The target is a beta/gamma crystallin from Micromonospora, possibly a single domain of it.

Target sequence: MAKNVQDRRGGWRRAKIVGLLAAAATVGTLASATPAFASTGTTTVCSKGNYGSQLVFVNRGGFATFVMPPGKCTSVHFGKYRSERVDVYGYNGAKVFLGYAYINDWKRSTFNTYGSIPGSPYFKLSVS

Starting nanobody, numbered sequentially along the chain: QVQLQESGGGLVQAGGSLRLSCAVSGSISSIQNMDWYRQAPGKQRELVASLTSGGRTNYADSVKGRFTITRDNAKNTVYLQMNSLKPEDTAVYYCHAVAQGRGDDYIVKAYWGQGTQVTVSS

Structure prediction before any mutation:
């Protein structure tokens, strides 16, 4: 193939540049995705009852947030699944399963926990 | 509204068996988890058996191999088969369900039954 052979030295530079651009674009895409994941793809838990609250990400080897005491919130930033199960736990002397929800990692999801332990704990999921 | 109704409690001799039932009724979108808890006099309420909507079970160490939790999805009913009962199993047994109600908001709540007494005589 005369086109390949003759342009191989210049094509090698262009192919290198294309390969580097693809690699740089891939790296740049990963770097630019970090700020987008910080603003979207944020999952937050806020404790608004008399108990601590924790999210557990089942599809991530059981990754668990810190237990957020009453009045406190924490966030994690993930971006992989369009549907990911999140388990919610409450803590006030006892560990209580509050339920689960599926979230889209590309959306902002907030779990607000309410009520009391002992008593009737619950949570509300808001998506924006 | 969501209601939980337990049945099947009573007096039984040590080594005997009982089967508890808990029927869930009301305006429910989905049941995420159904559990049995128990509370002996002077003690805190403790988890006995747990069953997820996906069928995964979890048991307290004190009842493993003796108790079995099962569910009939068509009847929205959970069962606790209790075998080889011991006096230490004497308690009020509570059904507990975690469910999403019907509606526009995504709200998940825990619901409790009234409890059923299990008494195991020695």
């Amino acid at each position: 193939m005369a086109k390949n052979v003759q342009d191989r030295r210049g094509g090698w530079r262009r192919a290198k540049i294309v390969g580097l651009l693809a690699a740089a674009a891939t790296v740049g895409t990963l770097a630019s995705a970090t700020p987008a994941f910080a603003s979207t793809g944020t999952t937050t838990v806020c404790s608004k009852g008399n108990y601590g609250s924790q999210l557990v990400f089942v599809n991530r080897g059981g990754f668990a947030t810190f237990v957020m005491p009453p009045g406190k919130c924490t966030s994690v930033h993930f971006g992989k699944y369009r549907s990911e199960r999140v388990d919610v736990y409450g803590y006030n002397g006892a560990k209580v399963f509050l339920g689960y929800a599926y979230i889209n990692d590309w959306k902002r999801s907030t779990f607000n926990t309410y009520g009391s332990i002992p008593g009737s704990p619950y949570f509300k999921l808001s998506v924006s | 509204q969501v209601q939980l109704q337990e049945s099947g409690g009573g007096l039984v001799q040590a080594g005997g068996s009982l089967r508890l039932s808990c029927a869930v009724s009301g305006s429910i979108s989905s049941i995420q988890n159904m559990d049995w808890y128990r509370q002996a006099p002077g003690k805190q309420r403790e988890l006995v058996a747990s069953l997820t909507s996906g069928g995964r079970t979890n048991y307290a160490d004190s009842v493993k191999g003796r108790f079995t939790i099962t569910r009939d999805n068509a009847k929205n009913t959970v069962y606790l088969q209790m075998n080889s009962l011991k006096p230490e199993d004497t308690a009020v047994y509570y059904c507990h369900a975690v469910a999403q109600g019907r509606g526009d908001d995504y709200i998940v709540k825990a619901y409790w039954g009234q409890g059923t007494q299990v008494t195991v005589s020695s």

All structures and binding outcomes here are computed predictions, and none was measured in an assay.

Q: Binder V98, in CDR3, only grazes target F97, L98 and G99. What does V98P do?

A: Predicted affinity is far lower, and the mutant has no reliable pose. Proline's rigid backbone may not suit the loop in its starting sequence.

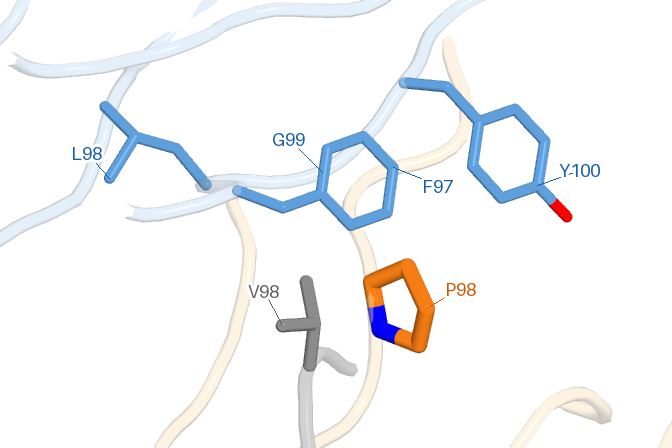
V98P beside target F97, L98 and G99, with the old side chain gray, the new one orange and target residues blue. Only one of the repeated predictions is pictured each time, with dashes for its possible hydrogen bonds; some don't hold up in repeat predictions, and the text doesn't count them.

Q: In CDR3, Y106 packs against target A101, F123 and L125 and hydrogen-bonds to the backbones of Y100 and L125. K109 rests on target Y122. How does Y106K/K109V fare?

A: It is far inferior by the score, with no dependable pose. A charge may be unwelcome among the nonpolar neighbors of position 106, but neither substitution is tested alone.

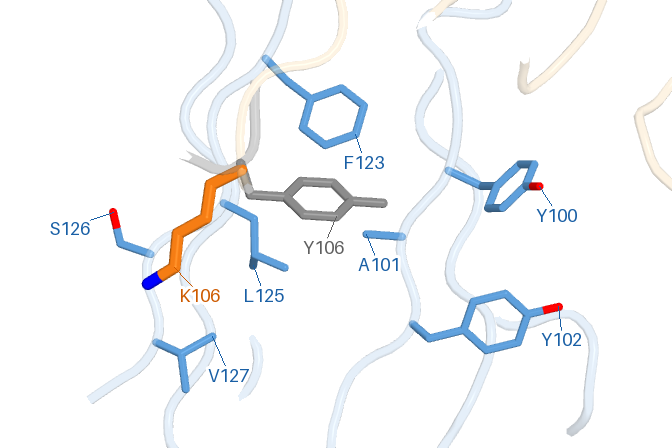
Y106K overlaid on the earlier pose, near target Y100, A101, F123 and L125.

Q: CDR1's Q32 touches target G99 and Y100, bonding to the Y100 backbone. CDR3's V108 packs on target F123 and pairs with its backbone. What follows from Q32I/Y106K/V108W/K109I, which also revisits the previous sites?

A: The mutant is expected to reduce affinity sharply, and its placement is uncertain. Isoleucine lacks glutamine's hydrogen-bonding amide and tryptophan adds considerable bulk, though the blame cannot be apportioned.

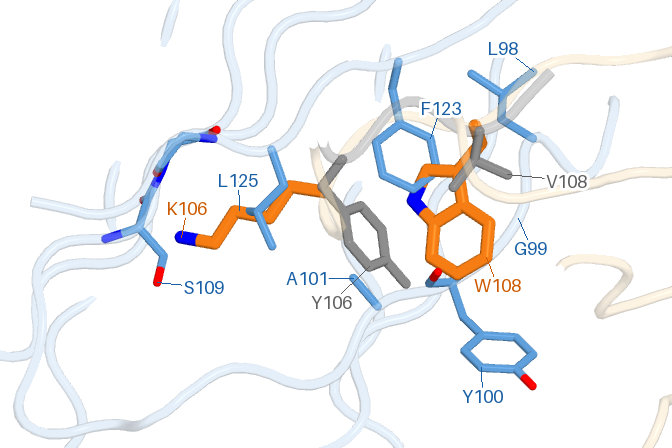
Y106K and V108W overlaid on the earlier pose, near target Y100, F123 and L125.

Q: Binder V98 still has only its faint contact with target F97, L98 and G99. What about V98I?

A: Predicted affinity is much higher, and this becomes the working design. I98 packs against target F97 and L98, so the extra carbon probably fills a gap beside these hydrophobic side chains.

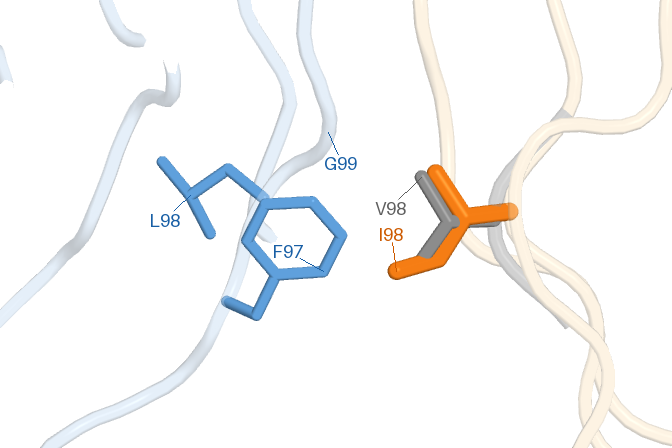
V98I beside target F97, L98 and G99.

Q: CDR3's I107 lies against target Y122 and K124. What is the effect of I107Q?

A: The mutant is far inferior to the working design by the score and finds no convincing pose. A polar amide is probably a poor partner for the tyrosine ring and the lysine's hydrocarbon stem.

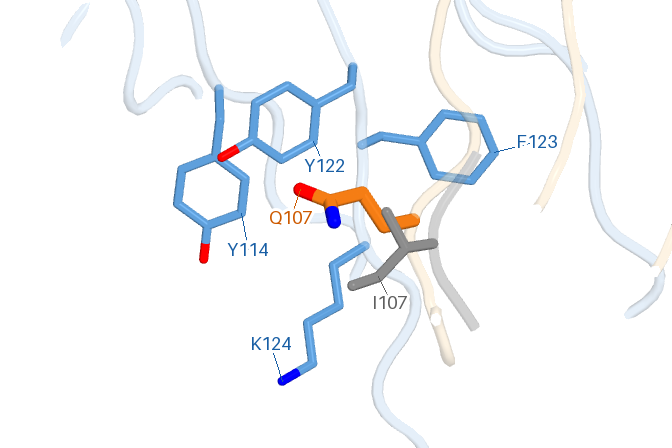
I107Q overlaid on the earlier pose, near target Y122 and K124.

Q: Binder V108 meets target F123 through both packing and backbone hydrogen bonding. How does V108Y compare?

A: Predicted affinity is far lower, and the pose shifts. Y108 now pairs with the backbone of target Y100 and packs on Y100 and Y102, while binder Y106 engages target Y102 and binder I107 reaches target F123. Binder Q32 and S53 lose their hold on target Y100. The large ring apparently does not fit the original alignment.

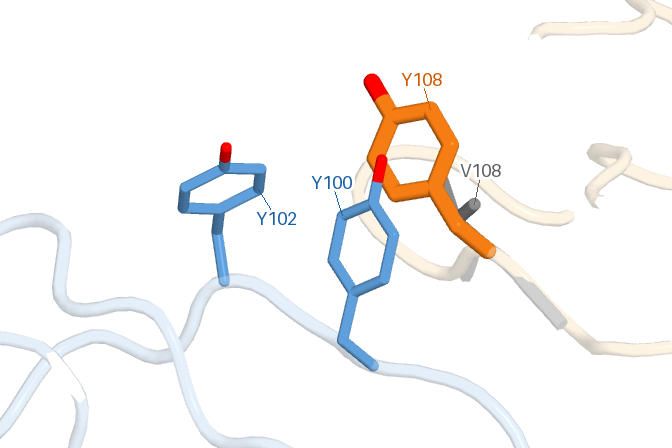
V108Y near target Y100 and Y102, with the old binder laid onto the new pose.

Q: In CDR3, I98 packs on target F97 and L98, D105 forms a salt bridge with target K124, Y106 contacts target Y100, A101, F123 and L125, and A110 brushes target P121. What does I98P/D105E/Y106I/A110P do?

A: A large reduction in affinity is expected, and no pose is trustworthy. Proline at 110 removes a backbone hydrogen-bond donor and glutamate lengthens the acidic side chain, but no single cause can be identified.

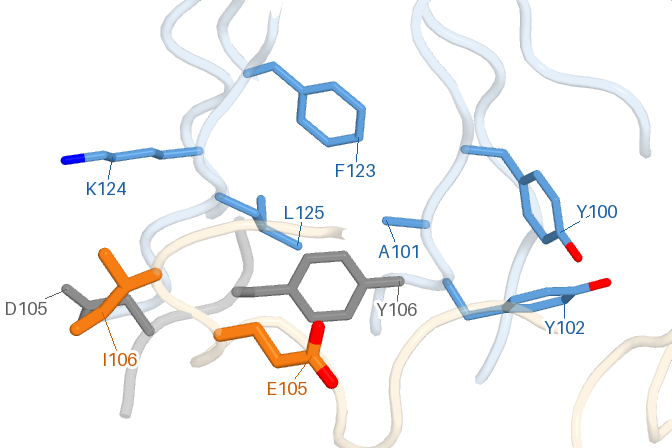
Y106I and D105E near target Y100, F123, K124 and L125.

Q: Binder D105 pairs with the charge of target K124, and I107 packs on target Y122 and K124. What happens with D105L/I107L?

A: By the score it is greatly inferior, with no settled pose. Leucine cannot form the salt bridge, and it lacks isoleucine's strand-favoring beta branch. Either could matter.

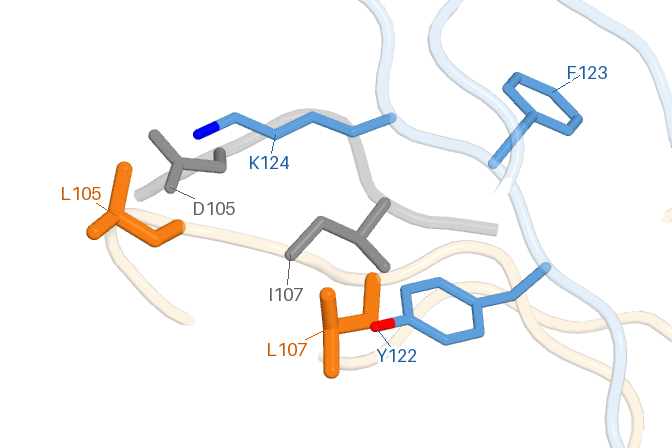
I107L and D105L overlaid on the earlier pose, near target Y122, F123 and K124.

Q: CDR1's N33 scarcely reaches target F97, while binder Y106 spans target Y100, A101, F123 and L125. How does N33R/Y106I fare?

A: The pair is expected to enhance affinity and becomes the working design. I106 keeps the packing and backbone bond with target L125 but gives up the other contacts, and R33 still only skims target F97. The contacts do not explain the gain. Isoleucine may favor the strand shape, though neither substitution can be credited alone.

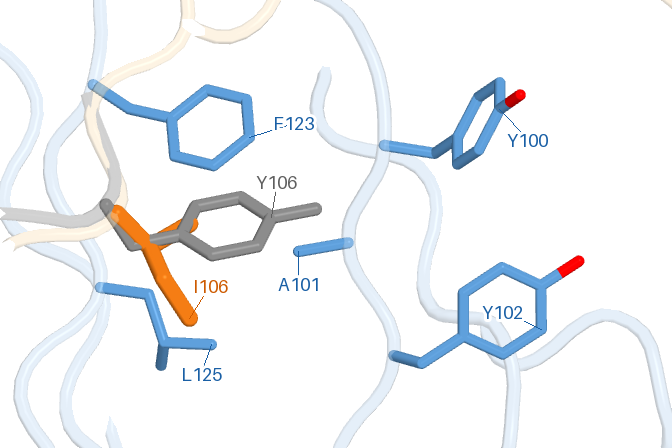
Y106I near target Y100, A101, F123 and L125.

Q: Binder K109 leans on target Y122. What does K109Y bring?

A: Predicted affinity is far lower. Y109 still packs on target Y122, and binder R33 gains packing on target F97, so the contacts leave the drop unexplained. Lysine's flexibility or charge may matter here.

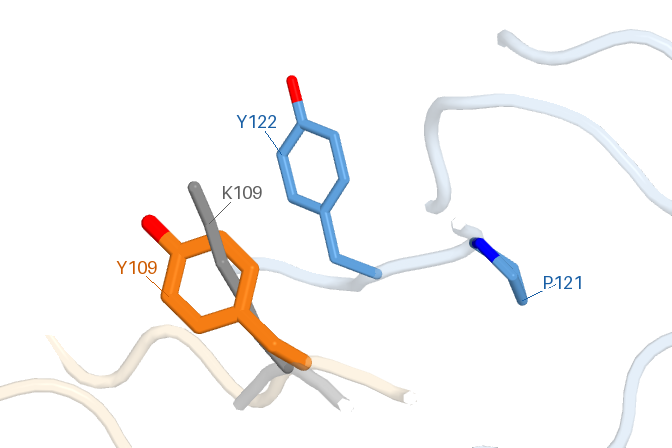
K109Y beside target P121 and Y122.

Q: Binder I98 now packs on target F97, whereas N58 in CDR2 and G101 and R102 in CDR3 have no lasting target contact. What is the outcome of N58D/I98P/G101L/R102A?

A: This mutant is superior by the score and takes over as the working design. P98 packs on target F97, L98 and G99, while the other new residues stay off the target. Binder R33 packs on target F97, and framework Y37 packs on target V96 and bonds to the F97 backbone, although binder S53 loses its bond to target Y100. Since proline at 98 fared badly before, its fit probably depends on the surrounding sequence, perhaps through a reshaped loop.

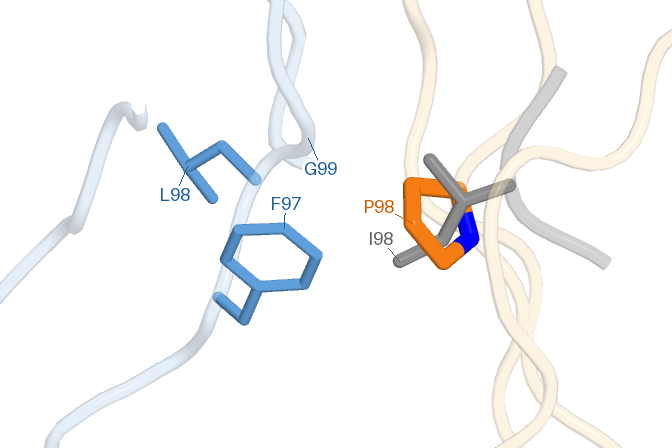
I98P beside target F97, L98 and G99.

Q: Binder Q32 holds target Y100, and P98 sits against target F97, L98 and G99. Binder I106 and V108 pack and pair backbones with target L125 and F123, respectively. What does Q32I/P98Y/I106L/V108T do?

A: Predicted affinity is much lower, and the model cannot place the mutant with confidence. Several anchoring residues change together, so the cause remains open.

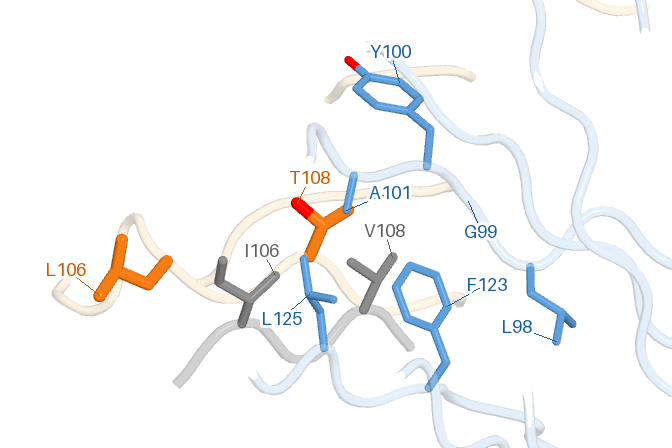
I106L and V108T overlaid on the earlier pose, near target Y100, F123 and L125.

Q: Binder V108 packs and hydrogen-bonds with target F123. How does V108T fare on its own?

A: It is expected to reduce affinity. T108 keeps both interactions and has nearly valine's shape, so the likely cost is a hydroxyl placed against a nonpolar ring.

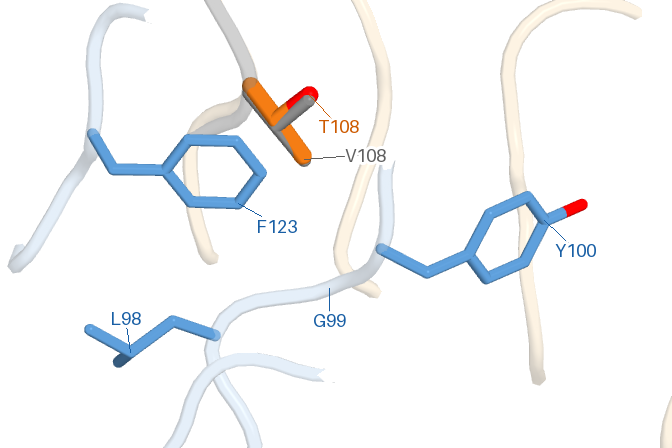
V108T near target L98, Y100 and F123.

Q: At the same contact with target F123, what does V108F do?

A: Predicted affinity is lower. F108 retains the F123 interactions and also reaches target Y100 and A101. However, binder P98 loses target L98, and binder D105 loses its packing and salt bridge with target K124. As with tyrosine, extra bulk seems to disturb neighboring contacts.

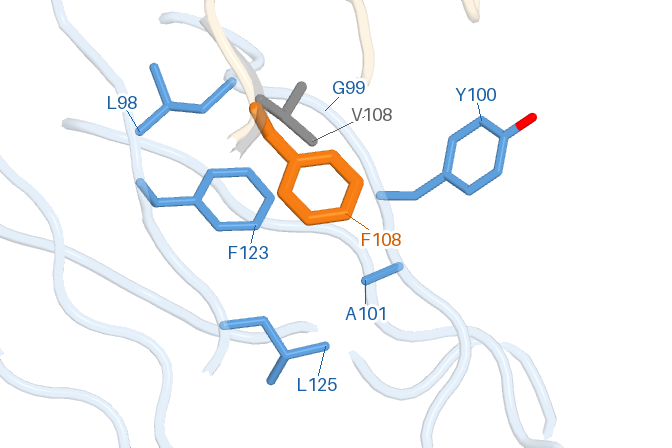
V108F near target Y100, A101 and F123.

Q: Binder A110 now packs on target P121 and bonds to its backbone. What about A110V?

A: Predicted affinity is essentially unchanged, and the working design keeps alanine. V110 preserves the P121 contacts and adds packing on target L98, which suggests room for a slightly larger side chain but little reward.

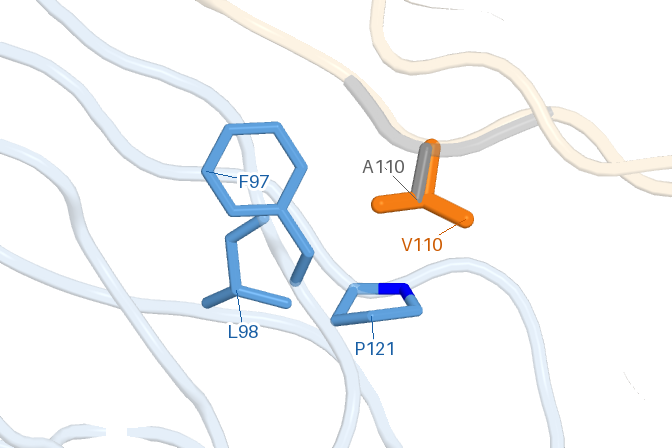
A110V near target F97, L98 and P121.

Q: Binder P98 rests on target F97, L98 and G99, and I106 packs and pairs with target L125. What results from P98Y/I106S?

A: The mutant is far inferior by the score, and no credible pose emerges. Tyrosine may crowd position 98, and serine offers little nonpolar surface to target L125. Their effects cannot be separated.

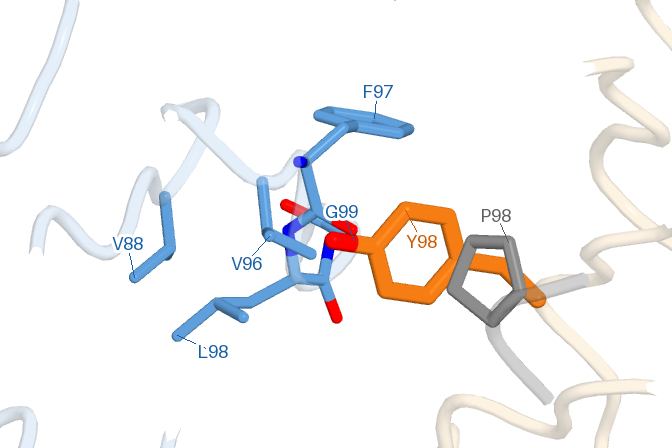
P98Y overlaid on the earlier pose, near target V96, F97, L98 and G99.

The best design overall carries N33R/N58D/V98P/G101L/R102A/Y106I relative to the start. Its predicted affinity is far higher, and its interface is modelled with confidence.

Final sequence: QVQLQESGGGLVQAGGSLRLSCAVSGSISSIQRMDWYRQAPGKQRELVASLTSGGRTDYADSVKGRFTITRDNAKNTVYLQMNSLKPEDTAVYYCHAPAQLAGDDIIVKAYWGQGTQVTVSS

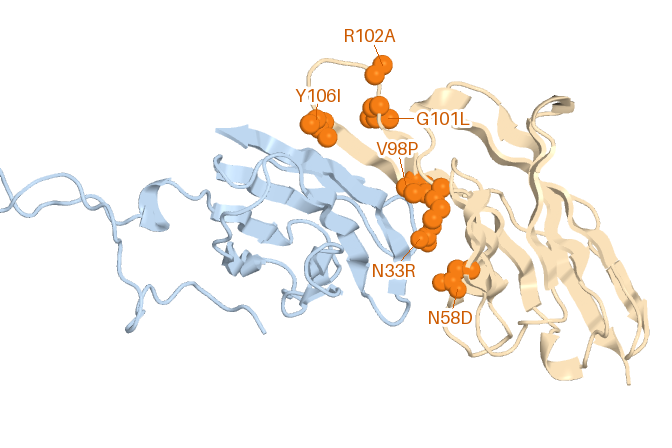
The final complex, with the target pale blue, the binder pale orange and side chains that differ from the start as orange spheres.

The predictions favor a CDR3 that runs alongside target P121 to L125 like an added strand, with binder 106, 108 and 110 bonding to the backbones of target L125, F123 and P121. The favored side chains are isoleucine at 106 and 107, valine at 108, and alanine or valine at 110. Binder D105 supplies an acid for target K124, and K109 lies against target Y122.

Target F97 and L98 favor a modest nonpolar residue at binder 98: isoleucine, or proline in a suitable sequence context. Nearby, binder Q32 bonds to the backbone of target Y100 and R33 packs on target F97. Binder Y37, Q44, H96 and W112, never varied here, extend the interface over target G93, A94, V96, F97 and G119.

The clearest things to avoid are glutamine at 107, a hydroxyl or aromatic ring at 108, and tyrosine at 109. Lysine or serine at 106, tyrosine at 98, and replacements for Q32 or D105 are also suspect, though they appear only in combinations. Added contacts alone do not reliably raise predicted affinity on this target.